# An antibody Fv against dimethylallyltransferase

The target was dimethylallyltransferase from Gammaproteobacteria: MIETLKSYQSRNNQQLDAWLDSYPFQQQRLVEAMRYALLLGGKRARPFLVYATGSIFGCSEDQLDTPAAAIECIHAYSLVHDDLPAMDDDELRRGKATCHIEFDEATAILTGDALQTLAFTILSEGTLAPFAESQRITMVKELAHASGAAGMCIGQALDLEARTAK

The starting Fv, with heavy (H:) and light (L:) chains each numbered sequentially, was: VH: EVQLVQSGAEVKKPGESLKISCKGSGYDFTDYAIGWVRQMPGKGLEWMGIIFPSPSKTRYSPSFQGQVTISADKSITTAYLQWSSLKASDTAMYYCARIANADLDDNEHWGQGTLVTVSS VL: DIVMTQTPLSSPVTLGQPASISCRSSQSLLDSEGDNVLYWLQQRPGQPPRLLIYEASNRASGVPDRFSGSGAGTDFTLKISRVEAEDVGVYYCMQRRKLPLTFGGGTKVEIK

Predicted complex (target, then binder):
Amino acid sequence: MIETLKSYQSRNNQQLDAWLDSYPFQQQRLVEAMRYALLLGGKRARPFLVYATGSIFGCSEDQLDTPAAAIECIHAYSLVHDDLPAMDDDELRRGKATCHIEFDEATAILTGDALQTLAFTILSEGTLAPFAESQRITMVKELAHASGAAGMCIGQALDLEARTAK
Amino acid sequence: EVQLVQSGAEVKKPGESLKISCKGSGYDFTDYAIGWVRQMPGKGLEWMGIIFPSPSKTRYSPSFQGQVTISADKSITTAYLQWSSLKASDTAMYYCARIANADLDDNEHWGQGTLVTVSS
Amino acid sequence: DIVMTQTPLSSPVTLGQPASISCRSSQSLLDSEGDNVLYWLQQRPGQPPRLLIYEASNRASGVPDRFSGSGAGTDFTLKISRVEAEDVGVYYCMQRRKLPLTFGGGTKVEIK
Repeated sequence: MIETLKSYQSRNNQQLDAWLDSYPFQQQRLVEAMRYALLLGGKRARPFLVYATGSIFGCSEDQLDTPAAAIECIHAYSLVHDDLPAMDDDELRRGKATCHIEFDEATAILTGDALQTLAFTILSEGTLAPFAESQRITMVKELAHASGAAGMCIGQALDLEARTAK
Repeated sequence: EVQLVQSGAEVKKPGESLKISCKGSGYDFTDYAIGWVRQMPGKGLEWMGIIFPSPSKTRYSPSFQGQVTISADKSITTAYLQWSSLKASDTAMYYCARIANADLDDNEHWGQGTLVTVSS
Repeated sequence: DIVMTQTPLSSPVTLGQPASISCRSSQSLLDSEGDNVLYWLQQRPGQPPRLLIYEASNRASGVPDRFSGSGAGTDFTLKISRVEAEDVGVYYCMQRRKLPLTFGGGTKVEIK
């Protein structure tokens, strides 16, 4: 179990790192902040649930990488914004400075915005085979509904993936 | 193999300056905050302040704001606690600690302590 | 600042008997991820503190299972199911929800 968790965690980190490496301006402060927020720590519990649930329904890890990466981007964005002075006003998370302390408030706001957008970039462009493209559109729709004005629902994204794997 | 090694015990007179150190090893120093904790003889633990080594930002407990300086040197992975003018009431044990990241590694690491004795 | 109130101040215990330590915070320690950001530390005589329990209920690596943490929000408990001689020391709760970080006053566990 611990070895499986670490395997999924490492897999998810590799995917997220690859998506971040695709940006053309790697030394740009915003990309550095995105990497800081996304790759510096975390249990990856939500990606783990995606992999574990998909495995129960016979999905391969390859077809689950895309939704697992997308949901972690949403999670990371929510933490960056929740820590802001106007929200929870937190300066410490996971033993480290929060994003707005490490950088500044403006950069943290943009980082959350960019991570949310990256989640949908990943769902739109990422590998999903053998899932159908209609299932891709459904995943995008469900993530957008779950992360929008109705609040964030990590469980809905996992349930969607479990249902579409059938 | 994360280690925090503090500088040795100090015996000082009131009015003298002092800078004690906490050297971290076995991890990426800039990834974690370093806290400083005072323990007066026979008393409990008091949080003095915390430094985030990058971008080298500090936060102090209100009781210690203006009384000490916390700093770090990333190039030698070392945090510092400094007084410009010691008082007899500064006699205490001082610990540094790397704040645990419960999401990745729940091990927390404390230095061995530095005993500072200030007597006239 | 979040005030941490710890009781009892002293807990003399017969070897093999349970001990229970209470910690109350002036504000909720629940964070936006649903974790209670409350830590328990042990300080044996002449030693630096060491982490026992993280996030209210999780034992740190190498901590015996006779130590358990419970509670949520503002009320937390550390229990030692059967006190051993090596458990003598002072126990602190500590909140890490908000800066400045704050400790409880400590509870001395000793063998009577």

Nothing was measured at the bench; all structures and effects on binding were computed predictions.

## Step 1. H:P53I

Think of H:P53I as a predicted upgrade to binding. Neither proline nor isoleucine at this CDR-H2 position kept a contact with the target. The neighboring H:Ser54, however, gained a hydrogen bond to target Glu102, while L:Leu99 lost its packing against target Glu91. Proline restricts the backbone, so its removal may have let the loop bring the serine into reach. The variant became the template.

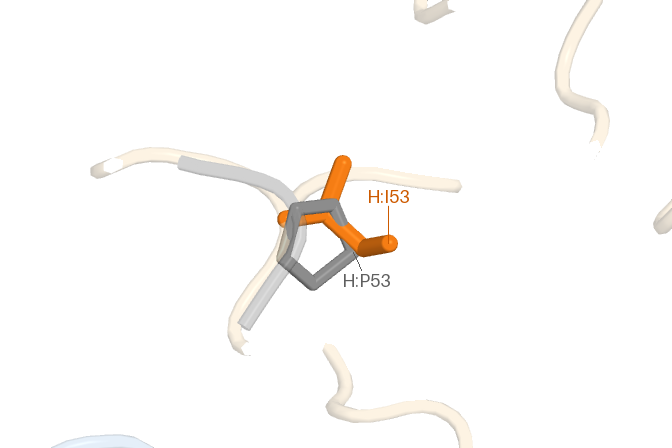
Close-up of H:P53I, with the old side chain gray and the new one orange; target residues, blue in these views, were too distant to draw. Throughout, dashed lines are the polar contacts of just the one model drawn; some don't hold up in repeat predictions, and the text doesn't count them.

## Step 2. H:R59Y

What was modeled in this case was H:R59Y, and it appeared to impair binding severely. In CDR-H2, H:Arg59 had lain against target Glu91 and formed a salt bridge with it. The tyrosine variant could not be placed reliably on the target, so its contacts were unknown. Loss of the charge pair was a plausible cause, since a neutral phenol cannot balance a carboxylate. The template kept arginine.

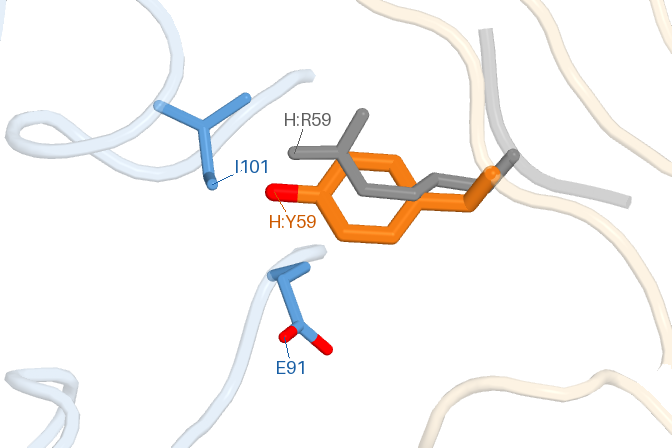
H:R59Y with target Glu91 and Ile101.

## Step 3. H:A102L

The H:A102L variant was predicted to bind the target better. Neither alanine nor leucine at this CDR-H3 position made a persistent target contact in this comparison, and nothing changed elsewhere. The contacts therefore left the gain unexplained. Leucine joined H:Ile53 in the template.

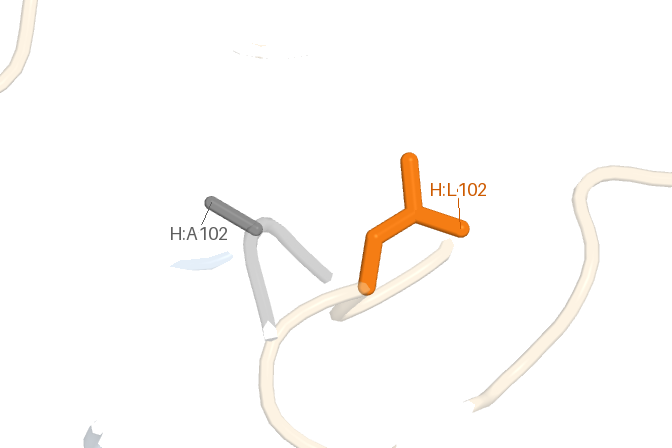
H:A102L, with no target residue near enough to draw.

## Step 4. H:A33L

H:A33L could be thought of as an upgrade to computed binding. In CDR-H1, the alanine had only grazed target Gly95; leucine reached target Leu92 as well, though both contacts were light. Elsewhere, H:Asp103 gained packing against target Gly41 and Arg94, while H:Ile99 drew away from target Gly95 and L:Glu55 lost a salt bridge to target Lys43. The larger side chain may have helped by changing how CDR-H3 sat against the target loops. The mutation was carried forward.

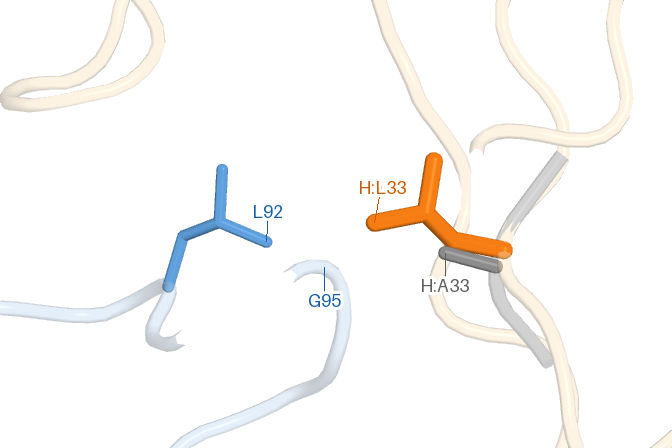
H:A33L with target Leu92 and Gly95.

## Step 5. H:F52M

The mutation modeled here was H:F52M, and it appeared to weaken binding greatly. Methionine rested against target Ala97 and Ile101, as phenylalanine had, but the rest of CDR-H2 loosened. H:Ser54 lost its hydrogen bond to target Glu102, and H:Pro55 and H:Lys57 lost their packing against target Ile101.

New packing of H:Leu33, H:Ile50 and L:Leu99 around target Leu92 did not compensate. The rigid aromatic ring probably supported its loop in a way that a flexible thioether could not. Phenylalanine was retained.

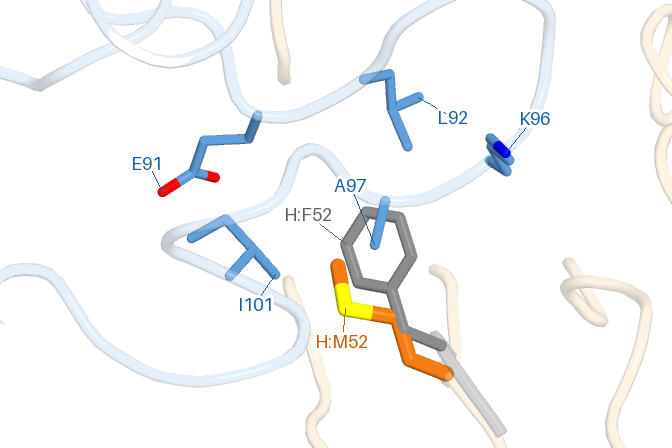
H:F52M with target Glu91, Leu92, Lys96, Ala97 and Ile101.

## Step 6. H:A100P

The H:A100P variant was expected to bind about as well as the template. Both residues merely brushed target Arg94 and Gly95, although with proline H:Asp103 lost its packing against Arg94. This part of CDR-H3 seemed to tolerate a constrained backbone without profiting from it, and the mutation was not adopted.

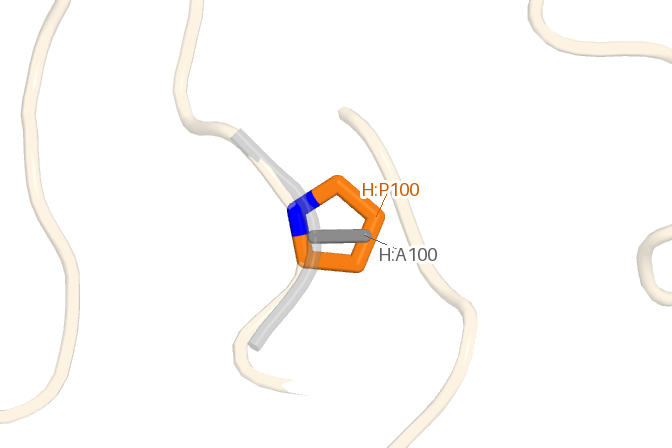
H:A100P, with no target residue within drawing range.

## Step 7. H:R59W

Think of H:R59W as a downgrade to predicted binding. Tryptophan preserved the packing against target Glu91 and reached target Ile101, but it could not form arginine's salt bridge. H:Pro55 and H:Lys57 also stopped packing against Ile101, perhaps displaced by the indole. Together with the tyrosine result, this suggested that a flexible cation suited the position better than an aromatic ring. The template was unchanged.

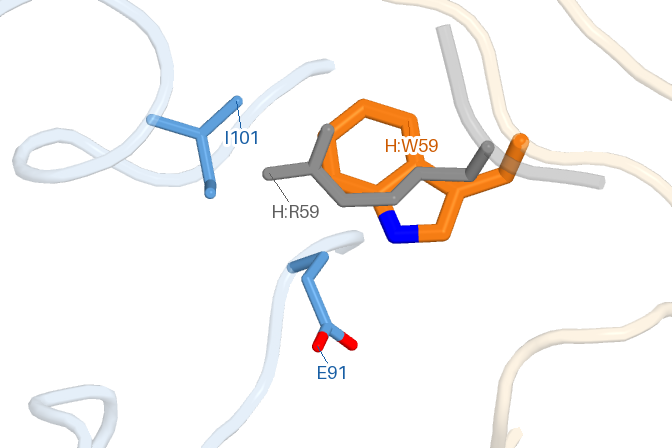
H:R59W with target Glu91 and Ile101.

## Step 8. L:R96M

When L:R96M was modeled, it appeared to leave binding essentially unaffected. The CDR-L3 arginine had made only glancing contact with target Leu92, whereas methionine settled against it, a natural pairing of nonpolar side chains. Meanwhile, L:Asp31 lost its salt bridge to target Arg93. The gain and the loss may have canceled, and the template kept arginine.

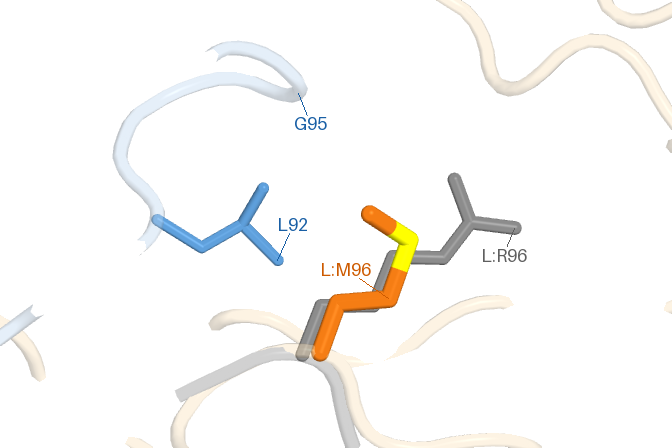
L:R96M with target Leu92 and Gly95.

## Step 9. L:E33N

The L:E33N variant bound the target about equally well in the prediction. In CDR-L1, glutamate had formed a hydrogen bond to target His75, packed against His75 and Leu79, and made a salt bridge to target Arg93. The shorter, neutral asparagine kept only the Leu79 contact.

The contacts did not explain why this cost so little. Possibly the polar interactions had only just repaid the cost of stripping water from the carboxylate. Glutamate stayed in the template.

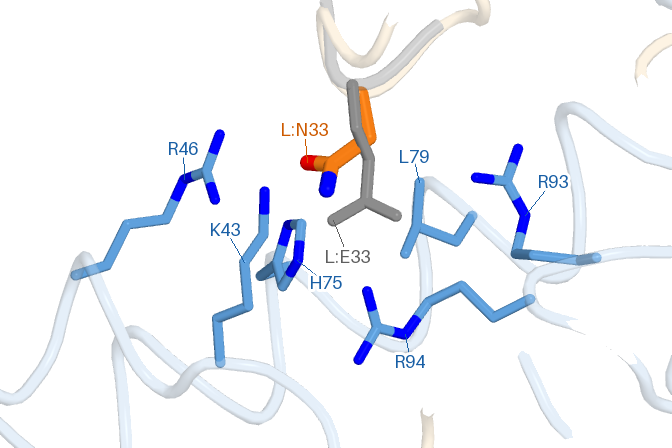
L:E33N with target Lys43, Arg46, His75, Leu79, Arg93 and Arg94.

## Step 10. H:I53P

The reversion H:I53P amounted to a large downgrade in computed binding. Once again, neither residue held a target contact of its own. With proline restored, however, H:Ser54 lost its hydrogen bond to target Glu102, and H:Pro55 and H:Lys57 no longer packed against target Ile101. The same losses had accompanied H:F52M, supporting the inference that positions 52 and 53 both shaped CDR-H2 for binding. Isoleucine was retained.

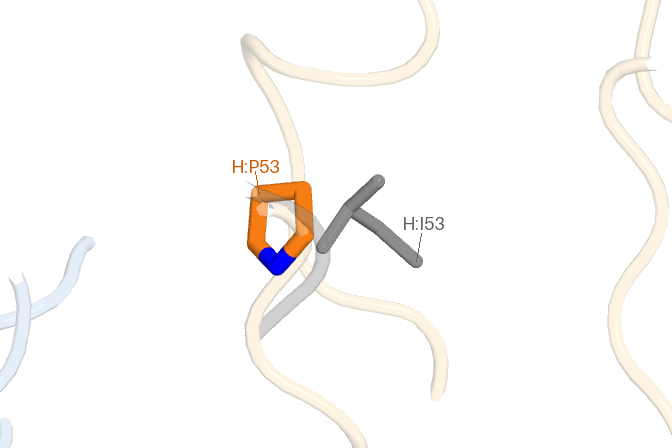
H:I53P, with no target residue close enough to show.

## Step 11. H:K57Q

What was modeled next was H:K57Q, and it appeared to impair binding. Glutamine kept the CDR-H2 lysine's hydrogen bond to the backbone of target Ile101 but lost the packing against that residue, which lysine's longer hydrocarbon stem probably supplied.

H:Leu102, which by now engaged target Arg94 through packing and backbone hydrogen bonds, also lost those contacts. The additions were a backbone hydrogen bond from H:Asp31 to target Lys96 and salt bridges from H:Asp105 to target Lys6 and from L:Glu33 to target Arg94. They apparently fell short of compensating, and lysine remained.

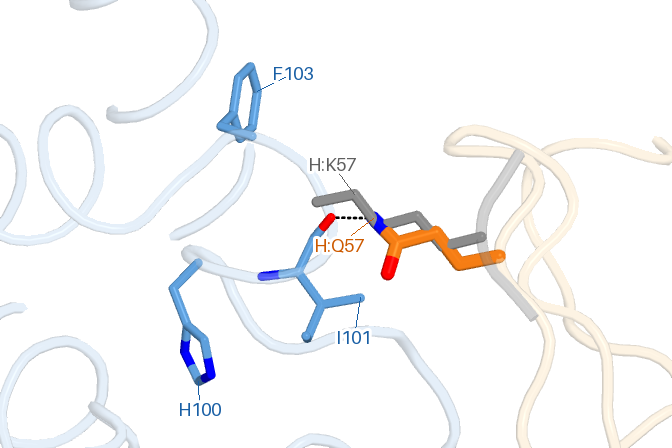
H:K57Q with target His100, Ile101 and Phe103.

## Step 12. H:S54Y

The H:S54Y variant was predicted to bind the target worse. Serine had hydrogen-bonded to target Glu102; tyrosine lay against that residue and bonded to target Glu32 instead. The adjacent H:Pro55 lost its packing against target Ile101. Both side chains carried a hydroxyl, but the short one seemed better placed to meet Glu102 while keeping CDR-H2 close to the helix. The template kept serine.

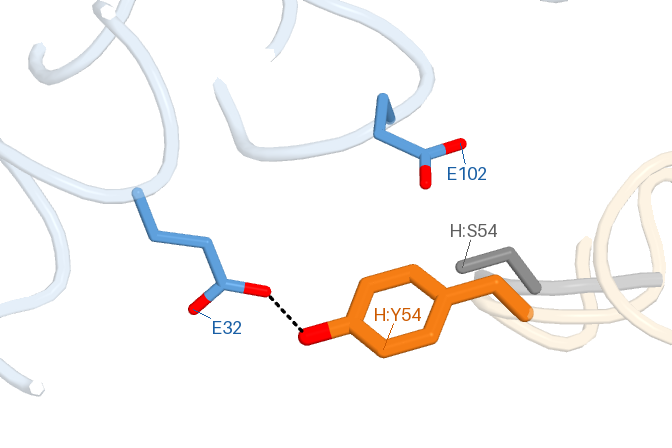
H:S54Y with target Glu32 and Glu102.

## Step 13. H:K57Y

Think of H:K57Y as a steep downgrade to modeled binding. Tyrosine still packed against target Ile101, but it exchanged lysine's hydrogen bond to that residue's backbone for one to target Glu91. The H:Ser54 bond to target Glu102 and the H:Pro55 packing against Ile101 also disappeared.

Glutamine had kept the backbone bond without the packing, and tyrosine the packing without that bond. The position seemed to need both, and lysine was retained.

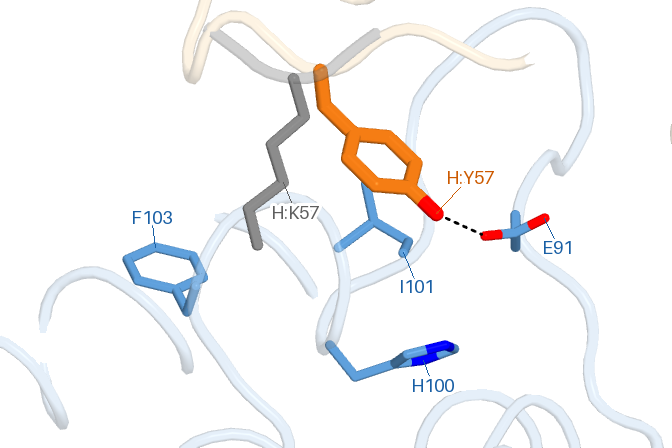
H:K57Y with target Glu91, His100, Ile101 and Phe103.

## Step 14. L:E55Y

The modeled mutation was L:E55Y, and it appeared to leave binding much as it was. In the template, this CDR-L2 glutamate formed a salt bridge with target Arg94, which tyrosine only skimmed. The bridge may have been dispensable because Arg94 also paired with H:Asp103. The mutation was not carried forward.

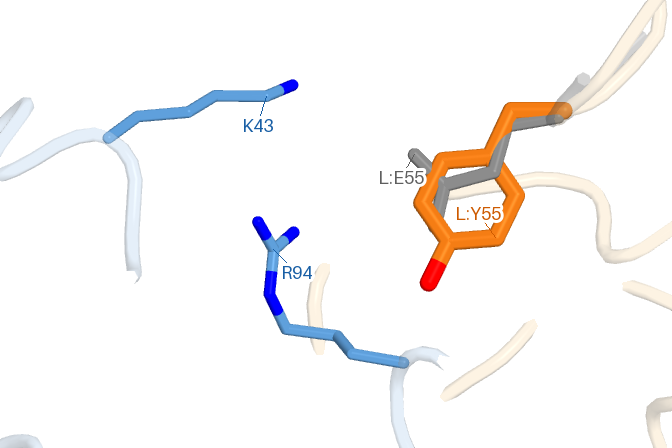
L:E55Y with target Lys43 and Arg94.

## The resulting design

The best design combined H:A33L, H:P53I and H:A102L. It was predicted to bind far better than the starting Fv, and its interface was modeled with confidence.

Its sequence was: VH: EVQLVQSGAEVKKPGESLKISCKGSGYDFTDYLIGWVRQMPGKGLEWMGIIFISPSKTRYSPSFQGQVTISADKSITTAYLQWSSLKASDTAMYYCARIANLDLDDNEHWGQGTLVTVSS VL: DIVMTQTPLSSPVTLGQPASISCRSSQSLLDSEGDNVLYWLQQRPGQPPRLLIYEASNRASGVPDRFSGSGAGTDFTLKISRVEAEDVGVYYCMQRRKLPLTFGGGTKVEIK

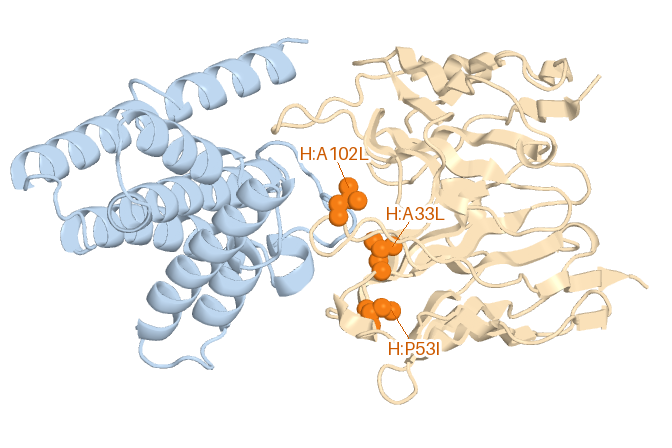
The whole final complex, with the target pale blue, the binder pale orange and the side chains that differ from the start as orange spheres.

## What the predictions favored

The predictions depended most clearly on the fit of CDR-H2 against target Glu91, Ala97, Ile101 and Glu102. They favored an aromatic ring at H:Phe52, a small hydrogen-bond donor at H:Ser54, a long side chain able to pack and bond to backbone at H:Lys57, and a cation facing Glu91 at H:Arg59. They also favored the larger aliphatic residues H:Leu33, H:Ile53 and H:Leu102, although each made little or no direct contact when introduced.

In the final model, CDR-H3 met target Arg94 through H:Leu102, and Arg94 and Lys96 through the acidic H:Asp103. The light chain matched charges too, with L:Asp31 facing target Arg93, L:Asp35 facing target Lys43, and L:Arg97 and L:Lys98 facing target Asp90. These charged binder residues were never mutated, so their importance remained untested. L:Glu33, L:Glu55, L:Arg96 and H:Ala100 each tolerated the replacement tried.

The changes to avoid, by prediction, all lay in heavy-chain CDR-H2: methionine at 52, proline at 53, glutamine at 57, and bulky aromatics at 54, 57 or 59. New contacts elsewhere did not make up for loosening this loop's hold on target Ile101 and Glu102.